A nanobody against a Burkholderiaceae acyl carrier protein

The starting design was a 117-residue nanobody (VHH), modelled against a helical surface and adjoining loop of an acyl carrier protein from Burkholderiaceae.

Target sequence: MMEVKEVRQCSSEGEAVAWQRVCEQVSELLIIHFGLMDKQVTFATRLDEDLALDSLDLVEFGMVLRDQFQVDLSIEMLRLPYTVGDMASLVAAALAESQEKG

Starting nanobody: QVQLQESGGGLVQPGGSLRLSCAASGSGIDIRTMGWYRQAPGKQRELVAAIDSKGSTAYADSVKGRFTISRDNAKNTVYLQMNSLKPEDTAVYYCTAIIKRTRRQYWGQGTQVTVSS

Numbering runs sequentially along each chain and follows no antibody scheme. All structures and binding outcomes here were computed, and none was measured.

The nanobody used its framework as well as its three CDR loops. Its T33, L47 and A50 gathered around the target's I32, while R32 and T33 of CDR1 hydrogen-bonded to the target's backbone. In CDR2, D52 and S56 lay against the target's M37, and K54 paired with its D38. In CDR3, I98 rested on the target's H33 and R103 formed a salt bridge with its D57. From the framework, Y37 touched the target's L29 and R45 reached its D67 and Q68.

Each step made one edit to the template, meaning the best design up to that point, and was compared with it.

The first step changed D to L at position 52, in CDR2, and was expected to hurt binding badly. The aspartate had lain against the target's M37, and with leucine there was no reliable model of the complex. A hydrophobic residue might seem a natural partner for methionine, but the carboxylate may have been doing something else, such as holding the loop in shape. The edit was dropped.

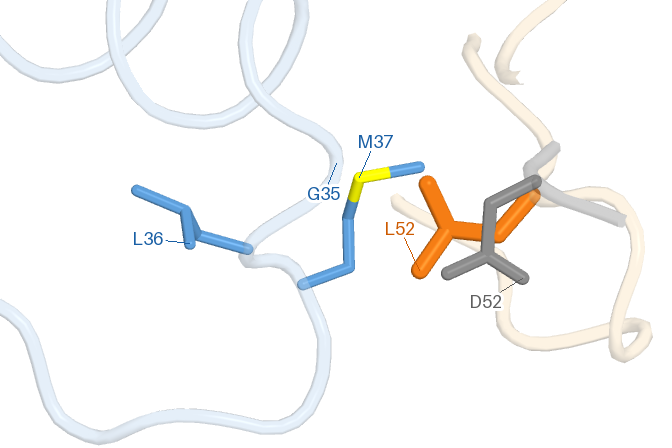
D to L at position 52, overlaid on the earlier pose near target G35, L36 and M37, with the old side chain gray, the new one orange and target residues blue. The close-ups each come from a single predicted structure, whose polar contacts are dashed; the text follows the consensus of the predictions, so the two can differ.

Step 2, Q to T at position 105 in CDR3, was expected to help a great deal. The glutamine had only grazed the target's H33 and V64, and the threonine made no lasting contact, so new contacts do not explain the gain. Possibly the shorter side chain relieved crowding or steadied the base of the loop. This design became the template.

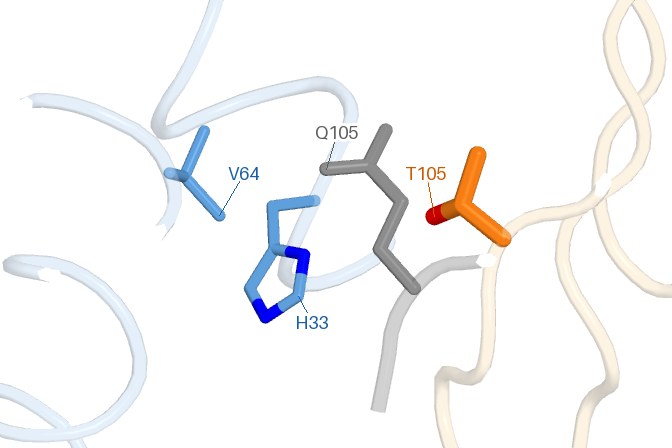
Q to T at position 105, with target H33 and V64.

In step 3, R to Y at position 103 was expected to hurt severely. In the template, this CDR3 arginine lay along the target's H33, F34 and E60 and formed salt bridges with D57 and E60. The tyrosine variant could not be placed with confidence. A ring offers packing surface but no positive charge for that acidic pair, which probably mattered. Arginine stayed.

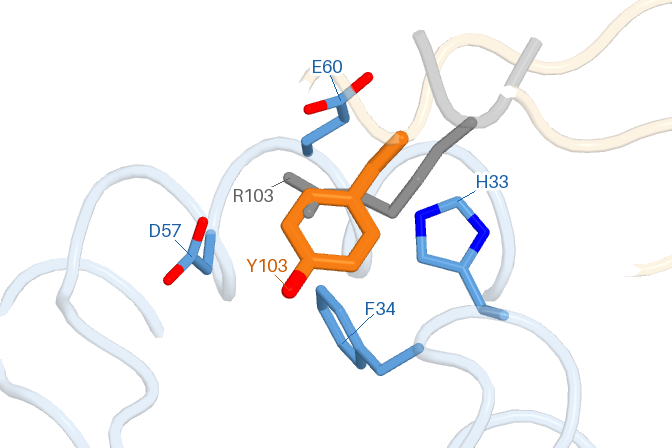
R to Y at position 103, with target H33, F34, D57 and E60.

Step 4 changed S to R at position 56, in CDR2, and was expected to hurt considerably. Serine had sat against the target's M37, whereas arginine left the binding mode unresolved. Although the target's acidic D38 was nearby, so long a side chain may not have fitted beside the loop. It was not kept.

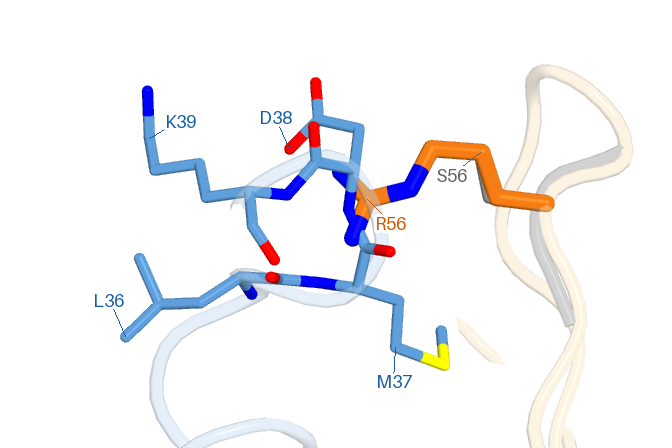
S to R at position 56, overlaid on the earlier pose near target L36, M37, D38 and K39.

With A to I at position 50, step 5 was expected to hurt by a wide margin. This CDR2 alanine had touched the target's I32, and the isoleucine variant found no dependable placement. Isoleucine branches right next to the backbone, which may have put rigid bulk where the two proteins came close. The template kept its alanine.

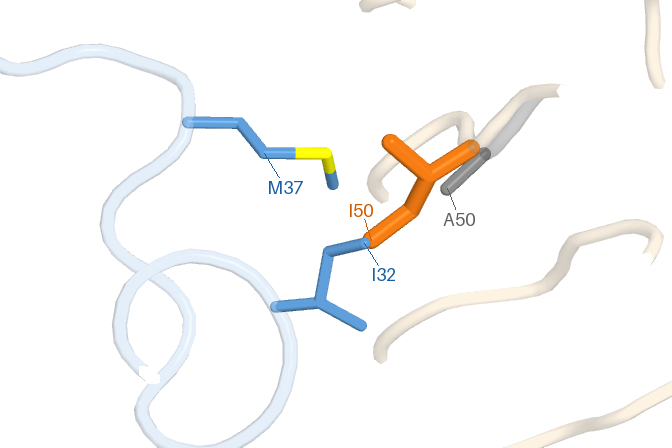
A to I at position 50, overlaid on the earlier pose near target I32 and M37.

Step 6 made the edit R to D at position 101, in CDR3, which was expected to hurt greatly. The arginine had no persistent contact with the target, yet the aspartate variant gave no trustworthy complex. The contacts do not account for this. Reversing a charge may have disturbed the loop or weakened its attraction to an acidic target. The edit was discarded.

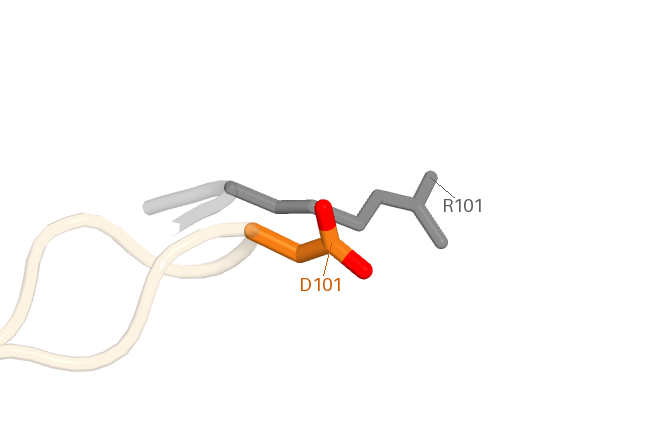
R to D at position 101, overlaid on the earlier pose, with no target residue close enough to draw.

R to T at position 103, in step 7, was expected to hurt heavily. In place of the arginine's salt bridges to the target's D57 and E60 and its packing against H33 and F34, there was no well-defined interface. Threonine is short and neutral, and presumably could neither reach the acids nor balance their charge. The template was unchanged.

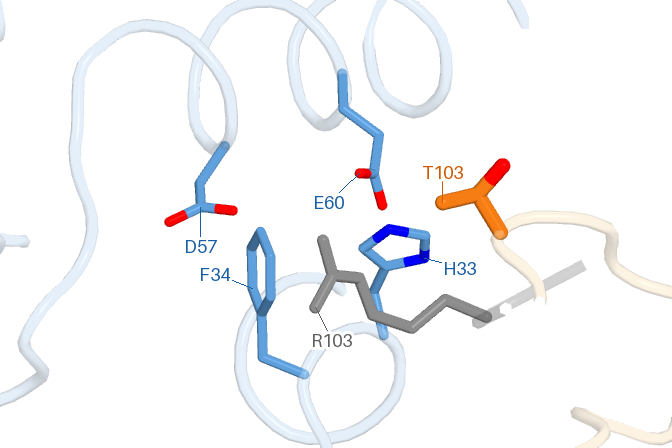
R to T at position 103, overlaid on the earlier pose near target H33, F34, D57 and E60.

Step 8 tried R to S at position 103 and was expected to hurt a great deal. The same arginine contacts were given up, and the modelled placement was again uncertain. Serine lacks both tyrosine's bulk and threonine's branch, so the common problem was more likely the missing arginine than a clash. Serine was set aside.

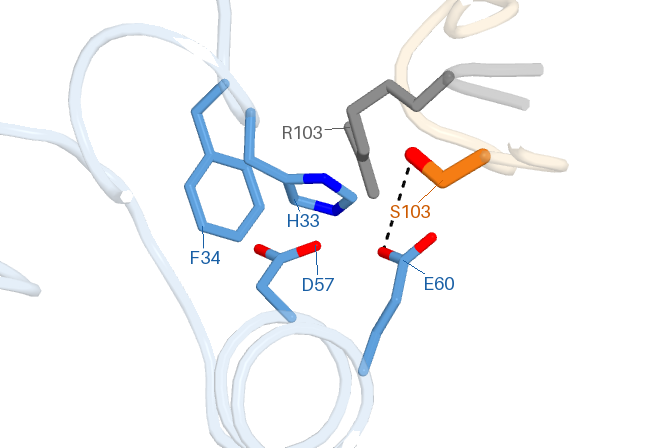
R to S at position 103, with target H33, F34, D57 and E60.

Step 9 changed A to L at position 58, in CDR2, and was expected to help. Alanine had touched only the target's M37, while leucine reached both M37 and I32. The binder's T33 also came into contact with M37. The larger nonpolar side chain probably covered more of the hydrophobic patch that these target residues form. The new template carried L58 together with T105.

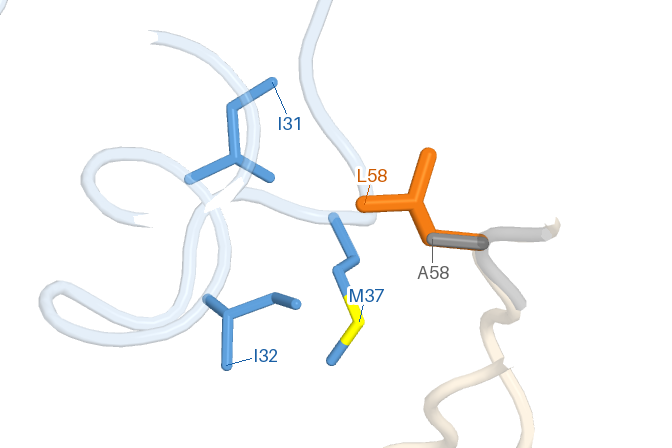
A to L at position 58, with target I31, I32 and M37.

In step 10, I to A at position 98 in CDR3 was expected to hurt substantially. Isoleucine had rested on the target's I32 in the template, and alanine held no consistent contact. The nanobody shifted, its R32 lost a hydrogen bond to the backbone of the target's I32, and its T33 and S56 came away from M37. The isoleucine's nonpolar bulk seemed to help seat the other loops, and it was retained.

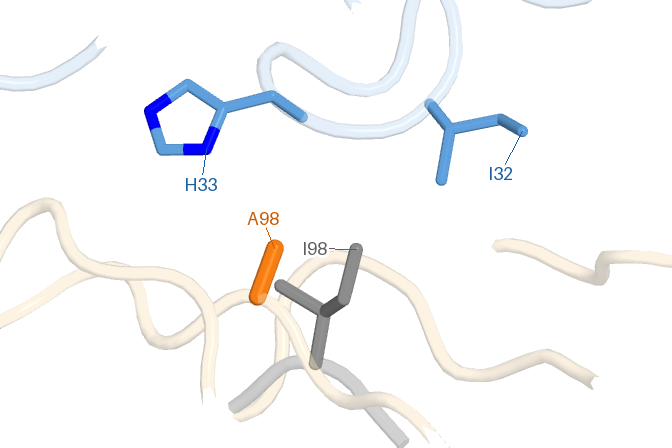
I to A at position 98, with target I32 and H33.

The edit in step 11, R to H at position 103, was expected to hurt. Histidine kept the contact with the target's F34 but not the salt bridges to D57 and E60, and the binder's S56 lost touch with the target's D38. The preserved packing may explain why the setback was milder than with tyrosine, threonine or serine. Histidine is shorter than arginine and mostly uncharged at neutral pH, and it was not adopted.

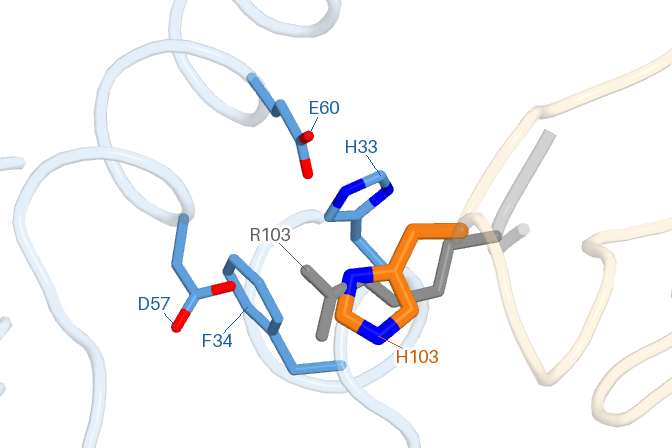
R to H at position 103, with target H33, F34, D57 and E60.

Step 12, T to W at position 33 in CDR1, was expected to hurt severely. Threonine had lain against the target's M37, and no convincing complex emerged with tryptophan. Its double ring was probably too large for a spot so close to the target's loop. Threonine remained.

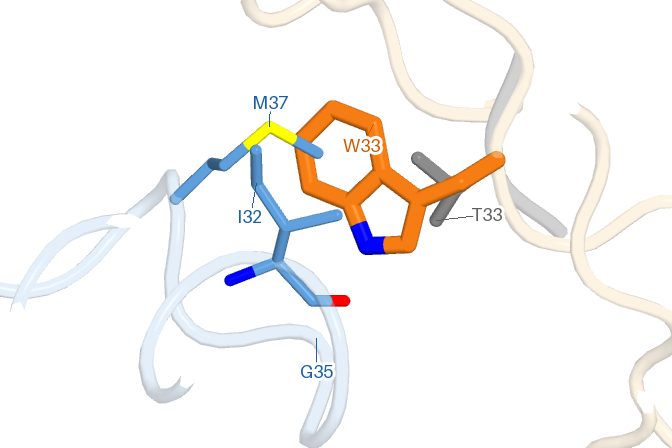
T to W at position 33, overlaid on the earlier pose near target I32, G35 and M37.

For step 13, R to I at position 103 was expected to hurt badly. Isoleucine traded the arginine's salt bridges and F34 contact for nonpolar contact with the target's E60, M63 and V64, and the nanobody shifted. The binder's R32 picked up the target's F34 and a salt bridge to E60, while its T33 took over the hydrogen bond to the backbone of I32. However, T33 left the target's M37, and the binder's R45 lost its salt bridge to D67. The rearrangement apparently did not make up for the arginine, and the edit was dropped.

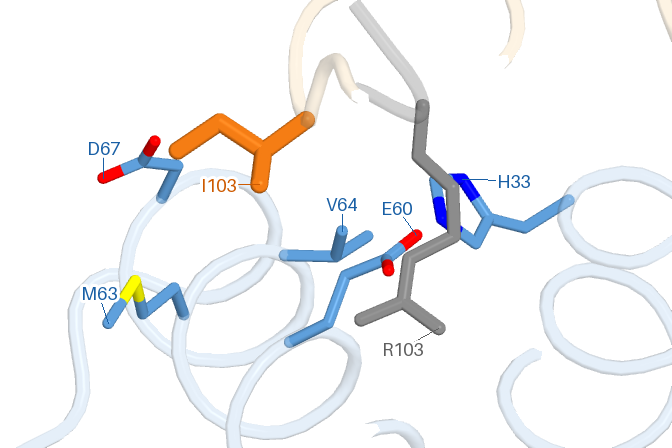
R to I at position 103, with the old binder laid onto the new pose near target H33, E60, M63, V64 and D67.

Step 14 changed D to N at position 52 and was expected to hurt greatly. Aspartate had contacted the target's M37, but the nanobody moved and asparagine only brushed M63. The binder's R32, T33 and R45 lost contacts with the target's I32, M37 and Q68, respectively. Asparagine is nearly the same shape as aspartate, so this result and the leucine one both suggested that the negative charge mattered, though no salt bridge to the target explained why. Aspartate stayed.

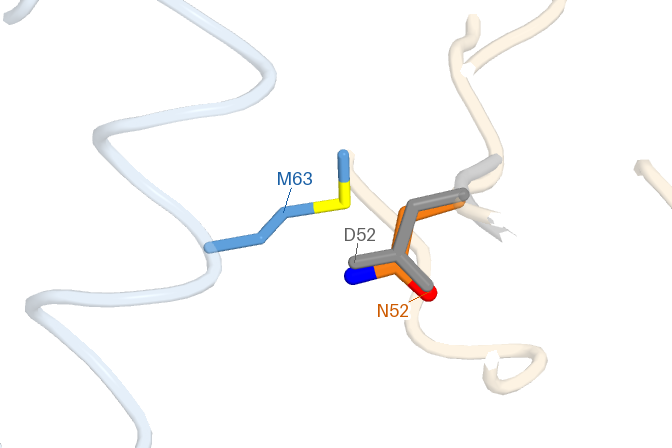
D to N at position 52, with the old binder laid onto the new pose near target M63.

A to M at position 50, in step 15, was expected to make little difference. Methionine touched the target's I32 as alanine had. The binder's R103 gained contact with the target's H33, while the binder's T33 lost M37. Size alone therefore seemed not to be isoleucine's problem here, since a flexible, unbranched chain was accommodated. The template was left as it was.

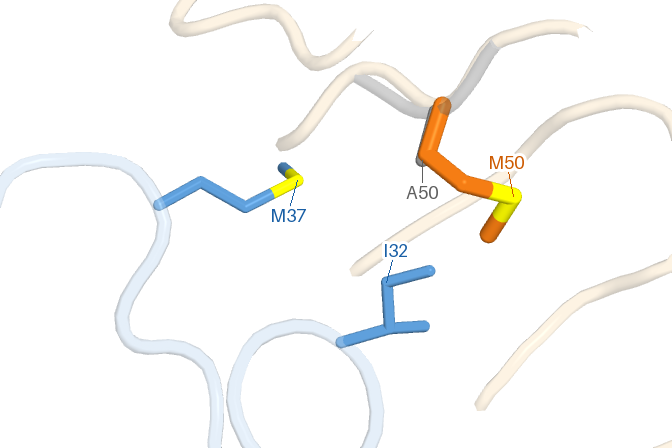
A to M at position 50, with target I32 and M37.

Step 16 changed I to D at position 99, in CDR3, and was expected neither to help nor to hurt. Neither residue stayed in contact with the target, so the side chain probably pointed away from the interface. Unlike position 101, this site tolerated an acid, but the edit was not carried forward.

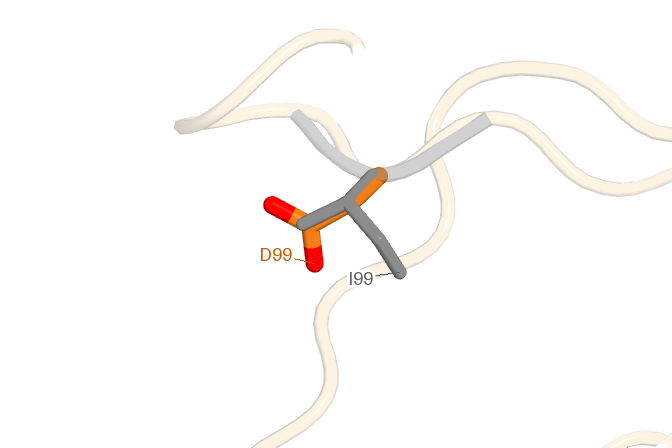
I to D at position 99, with no target residue close enough to draw.

In step 17, T to G at position 33 was expected to hurt considerably. Glycine gave up threonine's contact with the target's M37. The binder's A50, K54 and I98 gained contacts with the target's M37, D38 and H33, respectively, but its R32 lost the hydrogen bond to I32, its R45 the salt bridge to D67, and its S56 the contact with D38. Taken with tryptophan, this suggested a need for a modest side chain that fills the space and steadies CDR1. Threonine was kept.

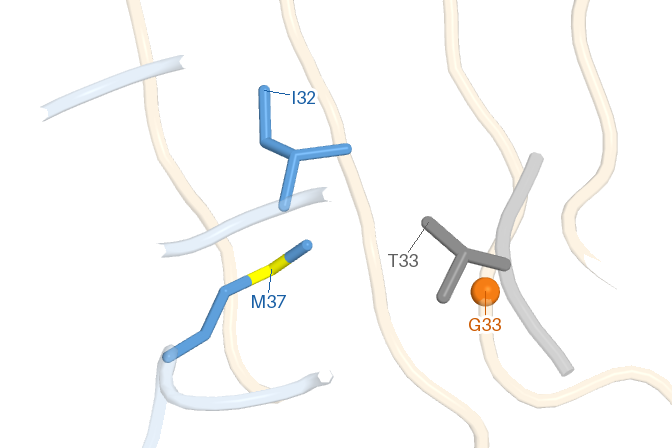
T to G at position 33, with target I32 and M37.

Step 18, I to H at position 98, was expected to hurt heavily. Where isoleucine had touched the target's I32, histidine lay against its L56 and hydrogen-bonded to its D57, with the nanobody in a different orientation. Like alanine, the polar ring probably could not supply the hydrophobic fit that held the original arrangement. It was discarded.

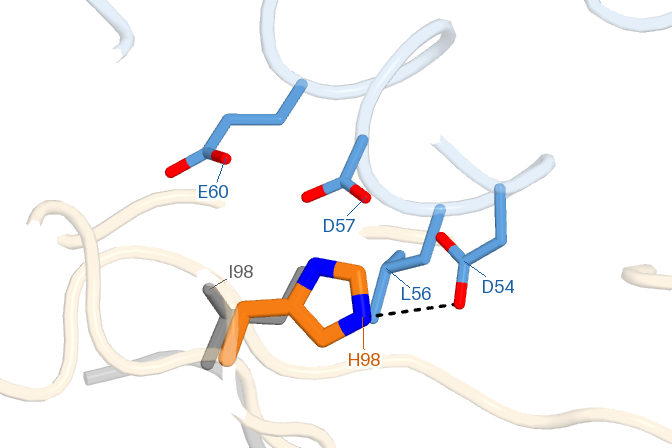
I to H at position 98, with the old binder laid onto the new pose near target D54, L56, D57 and E60.

Step 19 changed A to P at position 50 and was expected to hurt a great deal. The nanobody docked differently, with proline against the target's V59 and M63 instead of I32. Proline restricts the backbone and lacks an amide hydrogen, so it may have distorted the strand leading into CDR2. Alanine stayed.

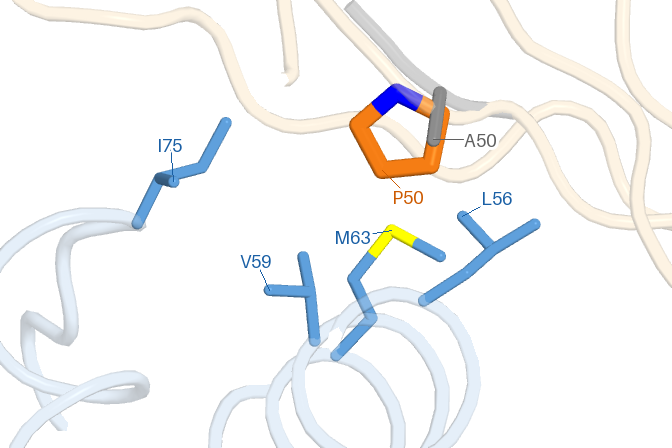
A to P at position 50, with the old binder laid onto the new pose near target L56, V59, M63 and I75.

The best design overall was the template from step 9, carrying Q to T at position 105 and A to L at position 58. It was predicted to bind far better than the start, and its interface was modelled with confidence.

Final nanobody: QVQLQESGGGLVQPGGSLRLSCAASGSGIDIRTMGWYRQAPGKQRELVAAIDSKGSTLYADSVKGRFTISRDNAKNTVYLQMNSLKPEDTAVYYCTAIIKRTRRTYWGQGTQVTVSS

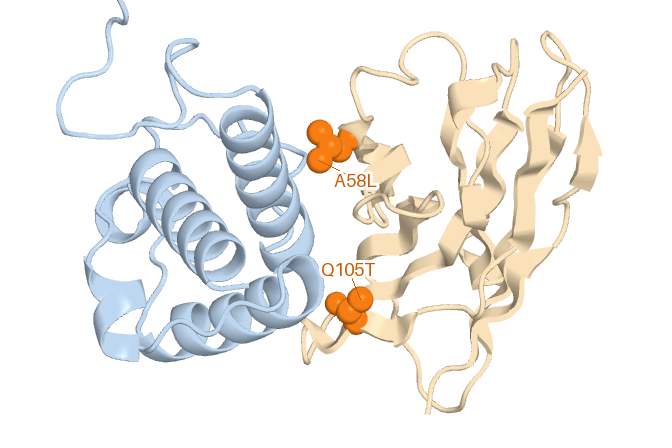
The whole final complex, with the target pale blue, the binder pale orange and the side chains that differ from the start as orange spheres.

The predictions favored a binder that covered the target's I32 and M37 with well-fitted, largely nonpolar surface. That meant leucine at binder position 58, isoleucine at 98, threonine at 33, and alanine or flexible methionine at 50, with aspartate at 52 and a small serine at 56 beside the target's loop. They also favored a long, positive arginine at 103 to meet the target's D57 and E60, and threonine over glutamine at 105.

Other modelled contacts were never tested by an edit. The binder's R32 hydrogen-bonded to the backbone of the target's I32 and H33. In the framework, Q44 met the target's F69, R45 its Q25, D67 and Q68, E46 its R21, and L47 its E28 and I32.

The predictions argued against neutral replacements at binder positions 52 and 103, isoleucine or proline at 50, a very large or absent side chain at 33, arginine at 56, and a small or polar residue at 98. An acid was tolerated at 99 but disfavored at 101, so a lack of direct contact did not by itself make a position safe to change.